# Substitutions in a nanobody designed against a BlaI/MecI/CopY family regulator

The starting design is a 118-residue nanobody (VHH) modelled against a loop and neighbouring helices of a BlaI/MecI/CopY family transcriptional regulator from Bacteroidota. All structures and binding effects here are computed, not measured.

Target: MKSSKQENNTSEPTKSELEILQVLWQYGPSTVRFVNDKLNEQKREVNYMSTQKLMLIMLDKGFVTKDASQMTHIYKAAVDENKTKGFLLDRVVDNLFNGSASSLMMQLLGNKKISPEEMEEFKELIKKIDQKS

Starting design: QVQLVESGGGLVQAGGSLRLSCAASGSVSSIDRMGWYRQAPGKERELVAAIEYLGDTTYYADSVKGRFTISRDNAKNTVYLQMNSLKPEDTAVYYCAAAIRGSDHPYWGQGTQVTVSS

Folding the sequences together gives this model.
């Protein structure tokens, strides 16, 4: 029997793969050179060959696609940003907070510097949820 | 720095064949991919075939699939385009192009004319 299950197996992006996806989500379709430049600018020092090899691995994994109809390859994210972030957040909630989103929220509020504006936005969201119930 | 020298263009009857060559010199170790563009009068330049140096993966435009074959000879740093079953619509200037590691833009040869008469 051949299994086609790839959910939660090796399909979760690594930290380095997420860094590349964030560049592609933010800037759109990009060359390896552009991505490598943004990684060095915004994240950490990384050489071009490492970025190129990782983007090829990500192509095989289905995290990016490339347009081979141009001499210089253009890559774009093939996974949706919101769905990817949601999936990873669900895993954090399940693995570290026993499936309790309220426990994650309390941890964030306790450990994070929250601006008065951000706190007010949060309070307004809670009011809206209460009024609808 | 990479220099590209094309050869093999000319006039050919429809249904005939031509073989284009592109010899690369200079910093050839930095080449990731080589290929052939063509540009007919009044039309945009299009990539018709390319070969990646890692793994020898090829690309062909739909209009030439099954008729054109790209290959390379590493000993000579040369890429070939075998063009078979030529049609008048293949008439164009053919440009060798190289993708250089770390560059956003390809390096270009000067072009060679291919004319297919009916």
């Amino acid at each position: 029997m051949k299994s086609s299950k790839q959910e939660n197996n090796t399909s979760e992006p690594t930290k380095s793969e997420l860094e590349i996806l964030q560049v592609l989500w933010q800037y759109g379709p990009s060359t390896v050179r552009f991505v490598n430049d943004k990684l060095n600018e915004q994240k950490r020092e990384v050489n071009y060959m490492s970025t190129q090899k990782l983007m090829l691995i990500m192509l095989d994994k289905g995290f990016v696609t490339k347009d081979a109809s141009q001499m210089t390859h253009i890559y774009k994210a093939a996974v949706d940003e919101n769905k990817t972030k949601g999936f990873l957040l669900d895993r954090v909630v399940d693995n570290l907070f026993n499936g309790s989103a309220s426990s994650l929220m309390m941890q964030l509020l306790g450990n994070k510097k929250i601006s008065p504006e951000e706190m007010e936005e949060f309070k307004e969201l809670i009011k809206k949820i209460d009024q609808k119930s | 720095q990479v220099q590209l020298v094309e050869s093999g263009g000319g006039l050919v009857q429809a249904g005939g064949s031509l073989r284009l060559s592109c010899a690369a010199s200079g910093s050839v170790s930095s080449i990731d991919r080589m290929g052939w563009y063509r540009q007919a009068p009044g039309k945009e330049r299009e990539l018709v075939a390319a070969i990646e140096y890692l793994g020898d993966t090829t690309y062909y435009a739909d209009s030439v699939k099954g008729r054109f074959t790209i290959s390379r000879d590493n000993a000579k740093n040369t890429v070939y385009l075998q063009m078979n079953s030529l049609k008048p619509e293949d008439t164009a200037v053919y440009y060798c192009a190289a993708a250089i590691r770390g560059s956003d833009h390809p390096y270009w040869g000067q072009g060679t004319q291919v004319t297919v008469s009916s």

Numbering is sequential along each chain, not by an antibody scheme. Target M71, in the loop, lies among binder R33, Y37, L47, A99 and P106. Binder E52 forms a salt bridge with target K66, while CDR1 and CDR3 reach the target's helical residues R33, Y48, M49 and Q52.

## 1. S30T, G55T, I100T

Together, S30T, G55T and I100T seem to help predicted binding, and all are carried forward. None of these positions, one in each CDR, holds a lasting target contact before or after. Elsewhere, binder D32, R33 and Y37 gain hydrogen bonds to target Y48, H73 and Q70, respectively, while binder R33 loses those to the target backbone at A68 and Q70. The benefit may be indirect and cannot be assigned to one threonine.

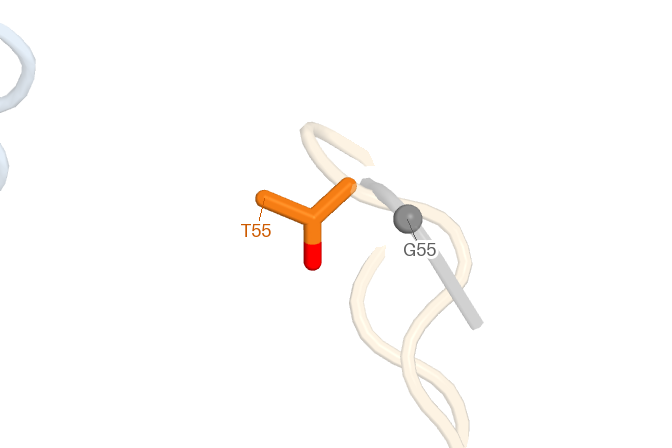
G55T, with the old residue in gray and the new in orange; target residues, blue in other close-ups, are too distant to appear. Throughout, dashed lines are the polar contacts of just the one model drawn; the text counts only contacts that most of the models share.

## 2. G102L

The G102L variant is predicted to bind better and becomes the best design so far. The CDR3 glycine's backbone hydrogen-bonds to target R33, whereas leucine only grazes that residue. Binder D32 gains packing against target Y48, and binder R101 leaves target M49. These contacts do not readily explain the improvement.

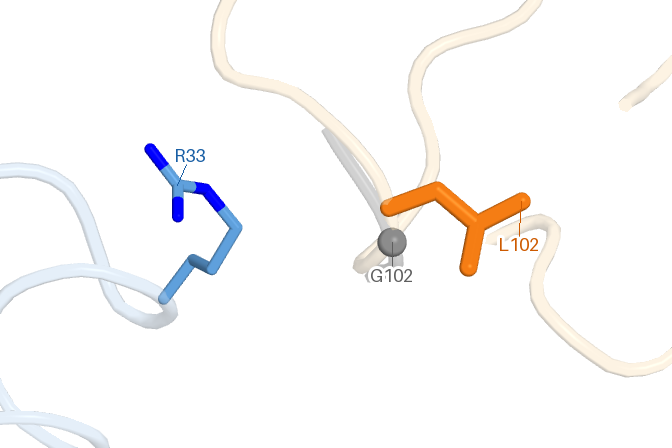
G102L beside target R33.

## 3. E52D, P106L

The pair E52D and P106L outperforms the best design so far in the prediction and is kept. In CDR3, proline only brushes target M71 and T72, but leucine rests against M71, as binder A50 now does. Binder position 52 is marginal at this stage with either acid. Better hydrophobic enclosure of the methionine is a plausible cause, although neither substitution is tested alone.

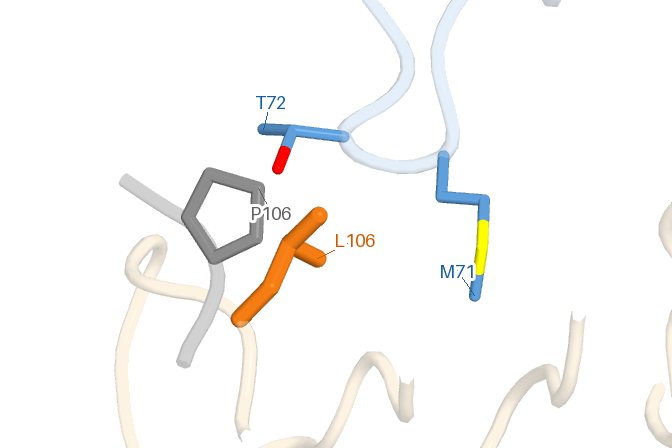
P106L beside target M71 and T72.

## 4. L102W

With L102W applied, binding is expected to weaken, so leucine stays. Tryptophan restores the backbone hydrogen bond from this position to target R33, while binder R101 loses its packing against target M49. Both glycine and tryptophan make that bond yet trail leucine, suggesting that it is not decisive.

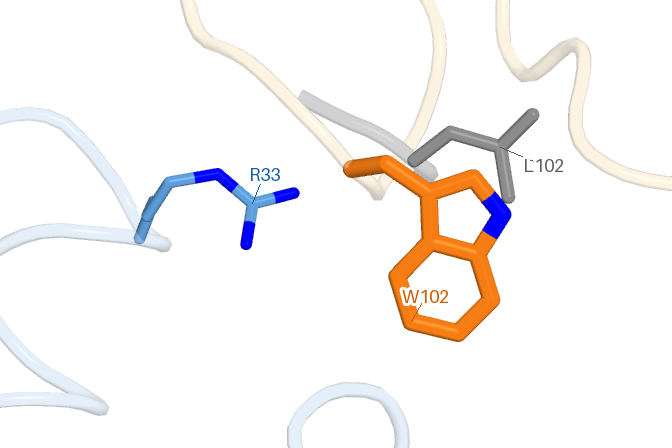
L102W beside target R33.

## 5. Y53F, R101E, S103T

Y53F, R101E and S103T together seem neutral for predicted binding and are not adopted. Glutamate keeps the arginine's packing against target Y48 but loses contact with target M49 and the backbone hydrogen bond to target R33. Binder D32 gains a hydrogen bond and packing with Y48, perhaps compensating. Binder positions 53 and 103 remain peripheral.

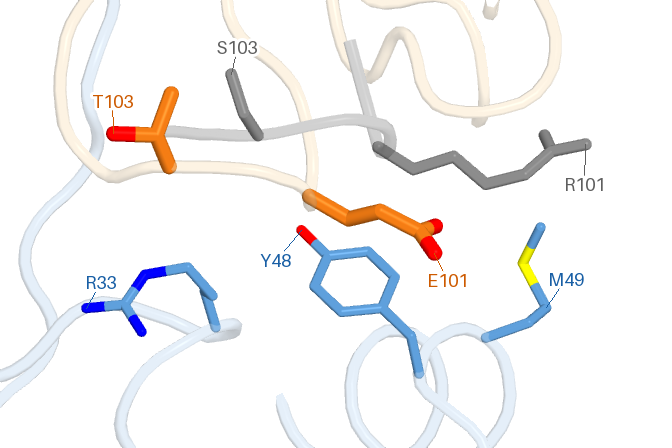
R101E and S103T with target R33, Y48 and M49.

## 6. S103T, L106P

For the variant with S103T and L106P, modelled binding is worse, and the pair is dropped. Threonine, like serine, only skims target R33. The restored proline still lies against target M71, but binder A50 no longer does, and binder D104 loses packing against target T72. A looser fit around the target loop may be responsible.

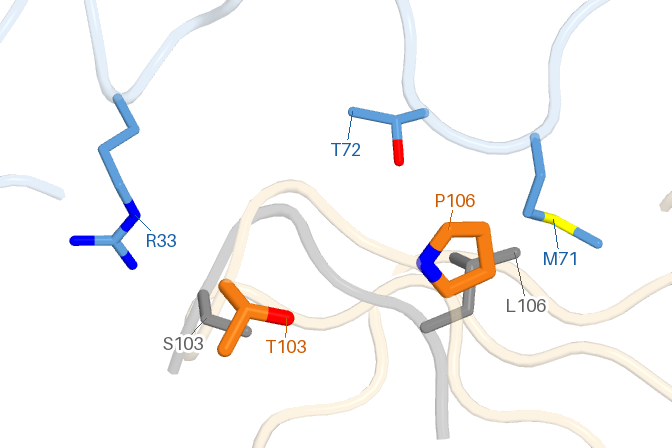
L106P and S103T with target R33, M71 and T72.

## 7. A50Y, A98G, R101K

The set A50Y, A98G and R101K is predicted to underperform the best design so far and is discarded. Tyrosine keeps the alanine's contact with target M71, adds packing against target Q70, and hydrogen-bonds to target H73 and the A68 backbone. Binder position 98 stays marginal. On the helical side, lysine only grazes target Y48 and M49, where arginine packs, and binder L54 loses target Q52 and L56. Losses there may outweigh the gains at the loop.

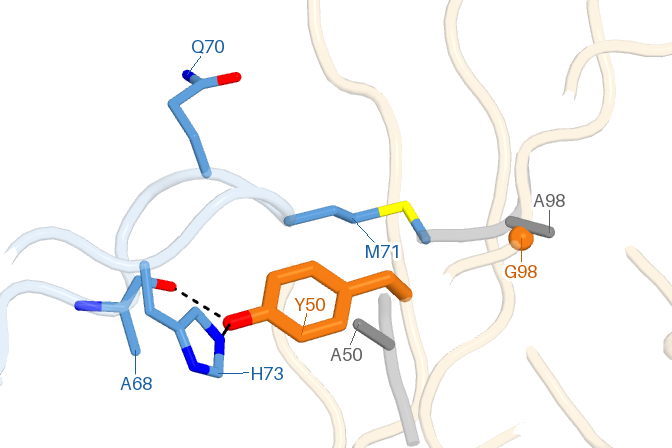
A50Y and A98G with target A68, Q70, M71 and H73.

## 8. T57S, R101E, S103T

With T57S, R101E and S103T applied, predicted binding is maintained, and the design stays as it is. Glutamate again retains target Y48 while giving up target M49 and R33, and binder D32 again engages Y48. Binder position 57 has no stable target contact with either side chain, and position 103 hardly reaches target R33.

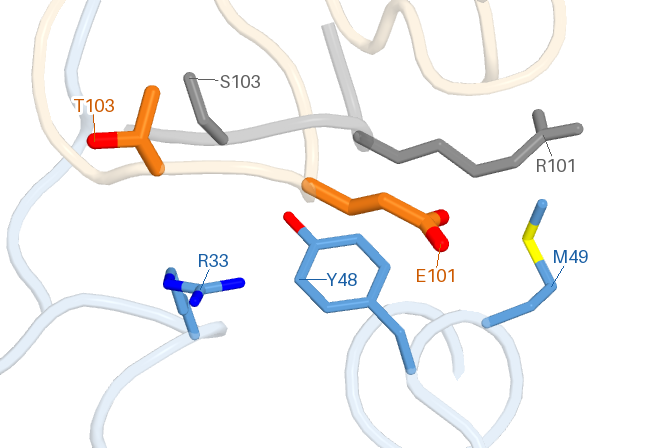
R101E and S103T near target R33, Y48 and M49.

## 9. A97P, R101Y, L102V

A97P, R101Y and L102V together seem to hurt predicted binding severely and are dropped. Proline still meets target M71, tyrosine keeps the arginine's contacts except target M49, and valine, like leucine, brushes target R33. Binder A50 loses M71, and binder D104 loses its backbone hydrogen bond to target T72. Proline lacks a backbone NH and might distort the base of CDR3, but its effect is not isolated.

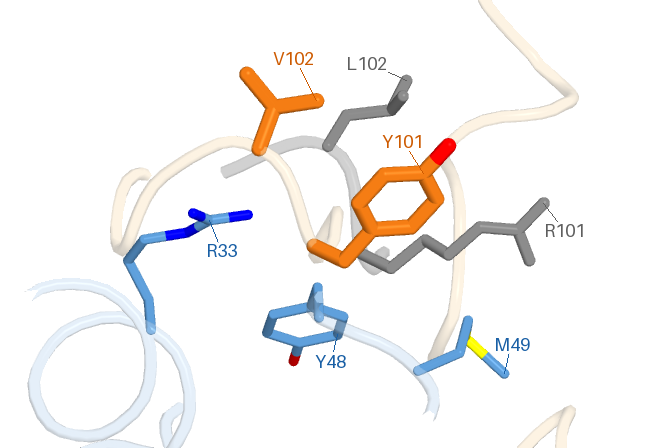
R101Y and L102V with target R33, Y48 and M49.

## 10. M34I

The M34I variant is predicted to bind about as well as the best design so far, which keeps its methionine. Either side chain at this CDR1 position makes only glancing contact with target M71, consistent with a minor role at the interface.

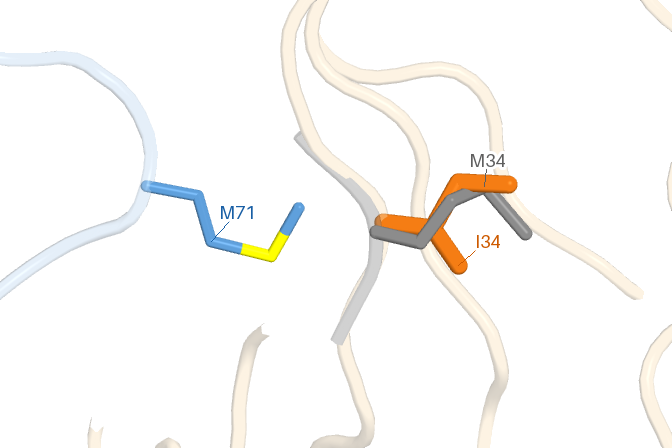
M34I beside target M71.

## 11. S103T

S103T alone matches the best design so far in predicted binding and is not retained. The position remains at the fringe of target R33. Binder D104 gains a salt bridge to that arginine and loses packing against target T72. This neutrality points to L106P as the likely liability in variant 6.

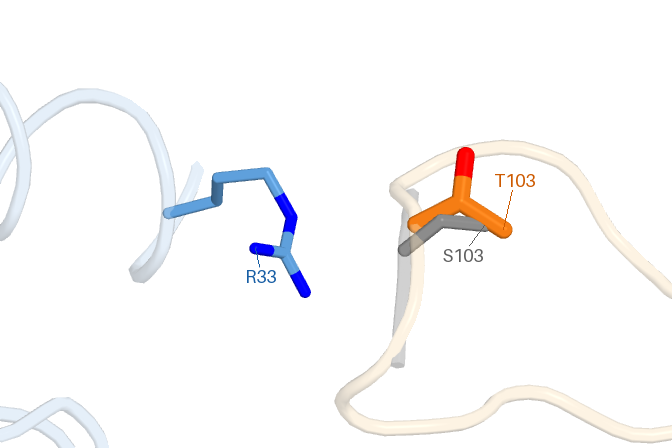
S103T beside target R33.

## 12. D56G, R101E

With D56G and R101E applied, binding is expected to fall sharply, and neither is kept. The nanobody cannot be placed reliably, so its new contacts are unknown. Because R101E is tolerated in variants 5 and 8, suspicion falls on D56G or the combination. Binder D56 has no persistent target contact, but a flexible glycine there could unsettle CDR2.

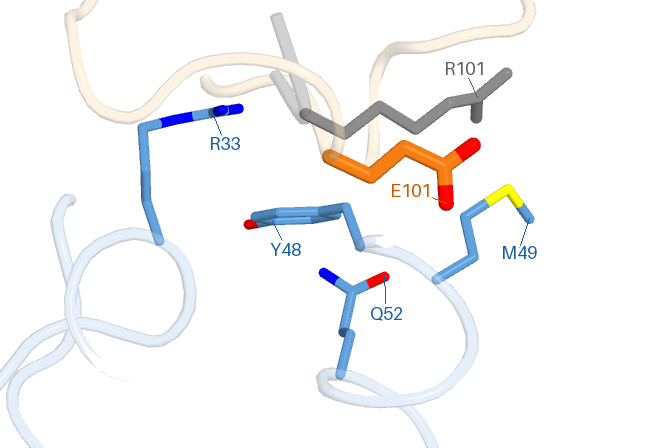
R101E, with the variant overlaid on the earlier design's pose, near target R33, Y48, M49 and Q52.

## 13. Y53F, R101E

Y53F with R101E seems to leave predicted binding unchanged and is not carried forward. As in variant 5, binder position 53 forms no lasting contact, glutamate holds only target Y48, and binder D32 joins it there. Tolerance of this charge reversal suggests that a positive charge at position 101 is dispensable.

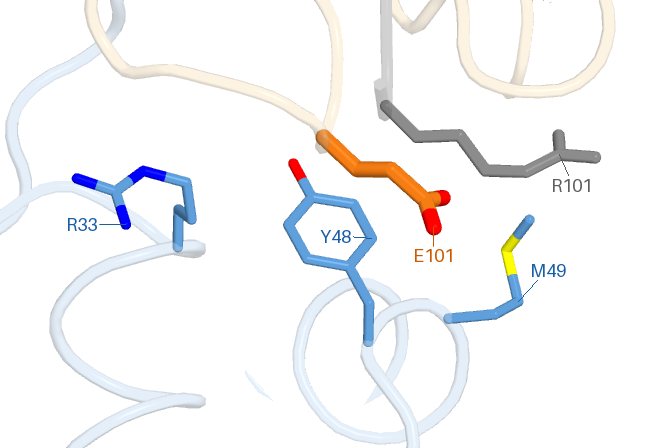
R101E with target R33, Y48 and M49.

## 14. T30S, R101P, L106P

For the variant with T30S, R101P and L106P, computed binding is far worse, and the set is rejected. No dependable pose emerges. Binder T30 has no stable target contact to lose, but R101 and L106 normally lie against the target's Y48/M49 patch and M71, respectively. Prolines at both positions may reshape CDR3, though the individual effects cannot be separated.

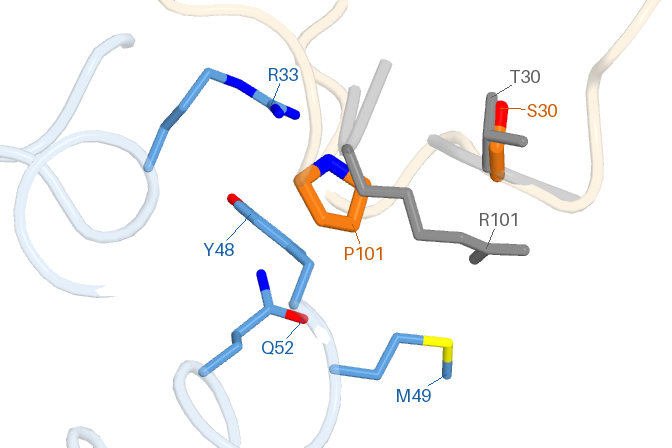
R101P and T30S, with the variant overlaid on the earlier design's pose, shown with target R33, Y48, M49 and Q52.

## 15. Y59D

Y59D is predicted to stand level with the best design so far and is not adopted. The CDR2 tyrosine lightly touches target A68 and S69, and aspartate skims only A68. Binder A50 loses its packing against target M71, suggesting that this loss alone does not explain variants 6 and 9.

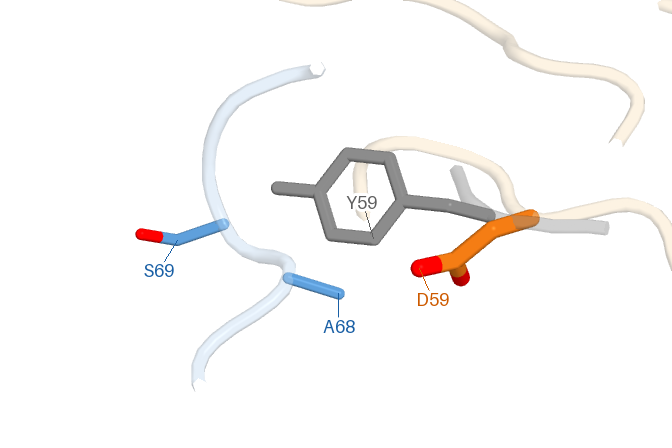
Y59D beside target A68 and S69.

## The final design and what the target favors

The best design overall is variant 3, carrying S30T, E52D, G55T, I100T, G102L and P106L. Its predicted binding is far better than the starting design's, and its interface is modelled with moderate confidence.

Final design: QVQLVESGGGLVQAGGSLRLSCAASGSVSTIDRMGWYRQAPGKERELVAAIDYLTDTTYYADSVKGRFTISRDNAKNTVYLQMNSLKPEDTAVYYCAAATRLSDHLYWGQGTQVTVSS

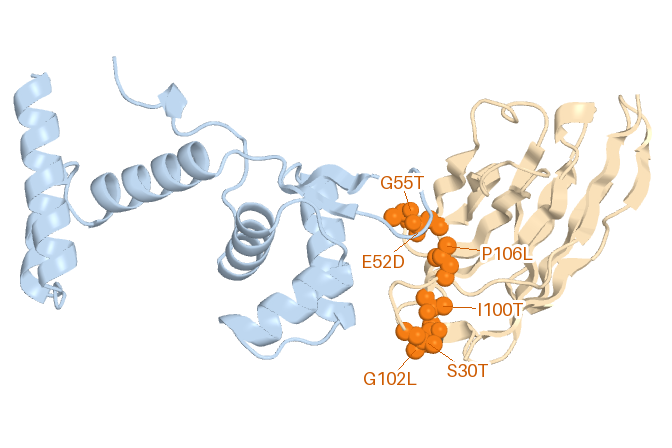
The final complex, with the target in pale blue, the binder in pale orange and side chains that differ from the start as orange spheres.

The predictions favor a hydrophobic enclosure for target M71, formed by binder Y37, L47, A50, A97, A99 and L106, with leucine preferred to proline at 106. Polar side chains, never varied here, flank it: binder R33 and Y37 hydrogen-bond to the M71 backbone, binder D104 to target T31, and binder D32 to target Q52.

Along the helices, nonpolar binder L54 covers target Q52 and L56, and binder position 101 appears to need packing against target Y48 more than a particular charge. At binder position 102, leucine is favored over glycine and tryptophan despite little direct contact. The threonines at 30, 55 and 100 help as a group, while positions 34, 59 and 103 tolerate the substitutions tried.

The predictions argue against adding prolines to CDR3, pairing D56G with R101E, or combining A50Y, A98G and R101K, although each of these warnings rests on variants with several substitutions.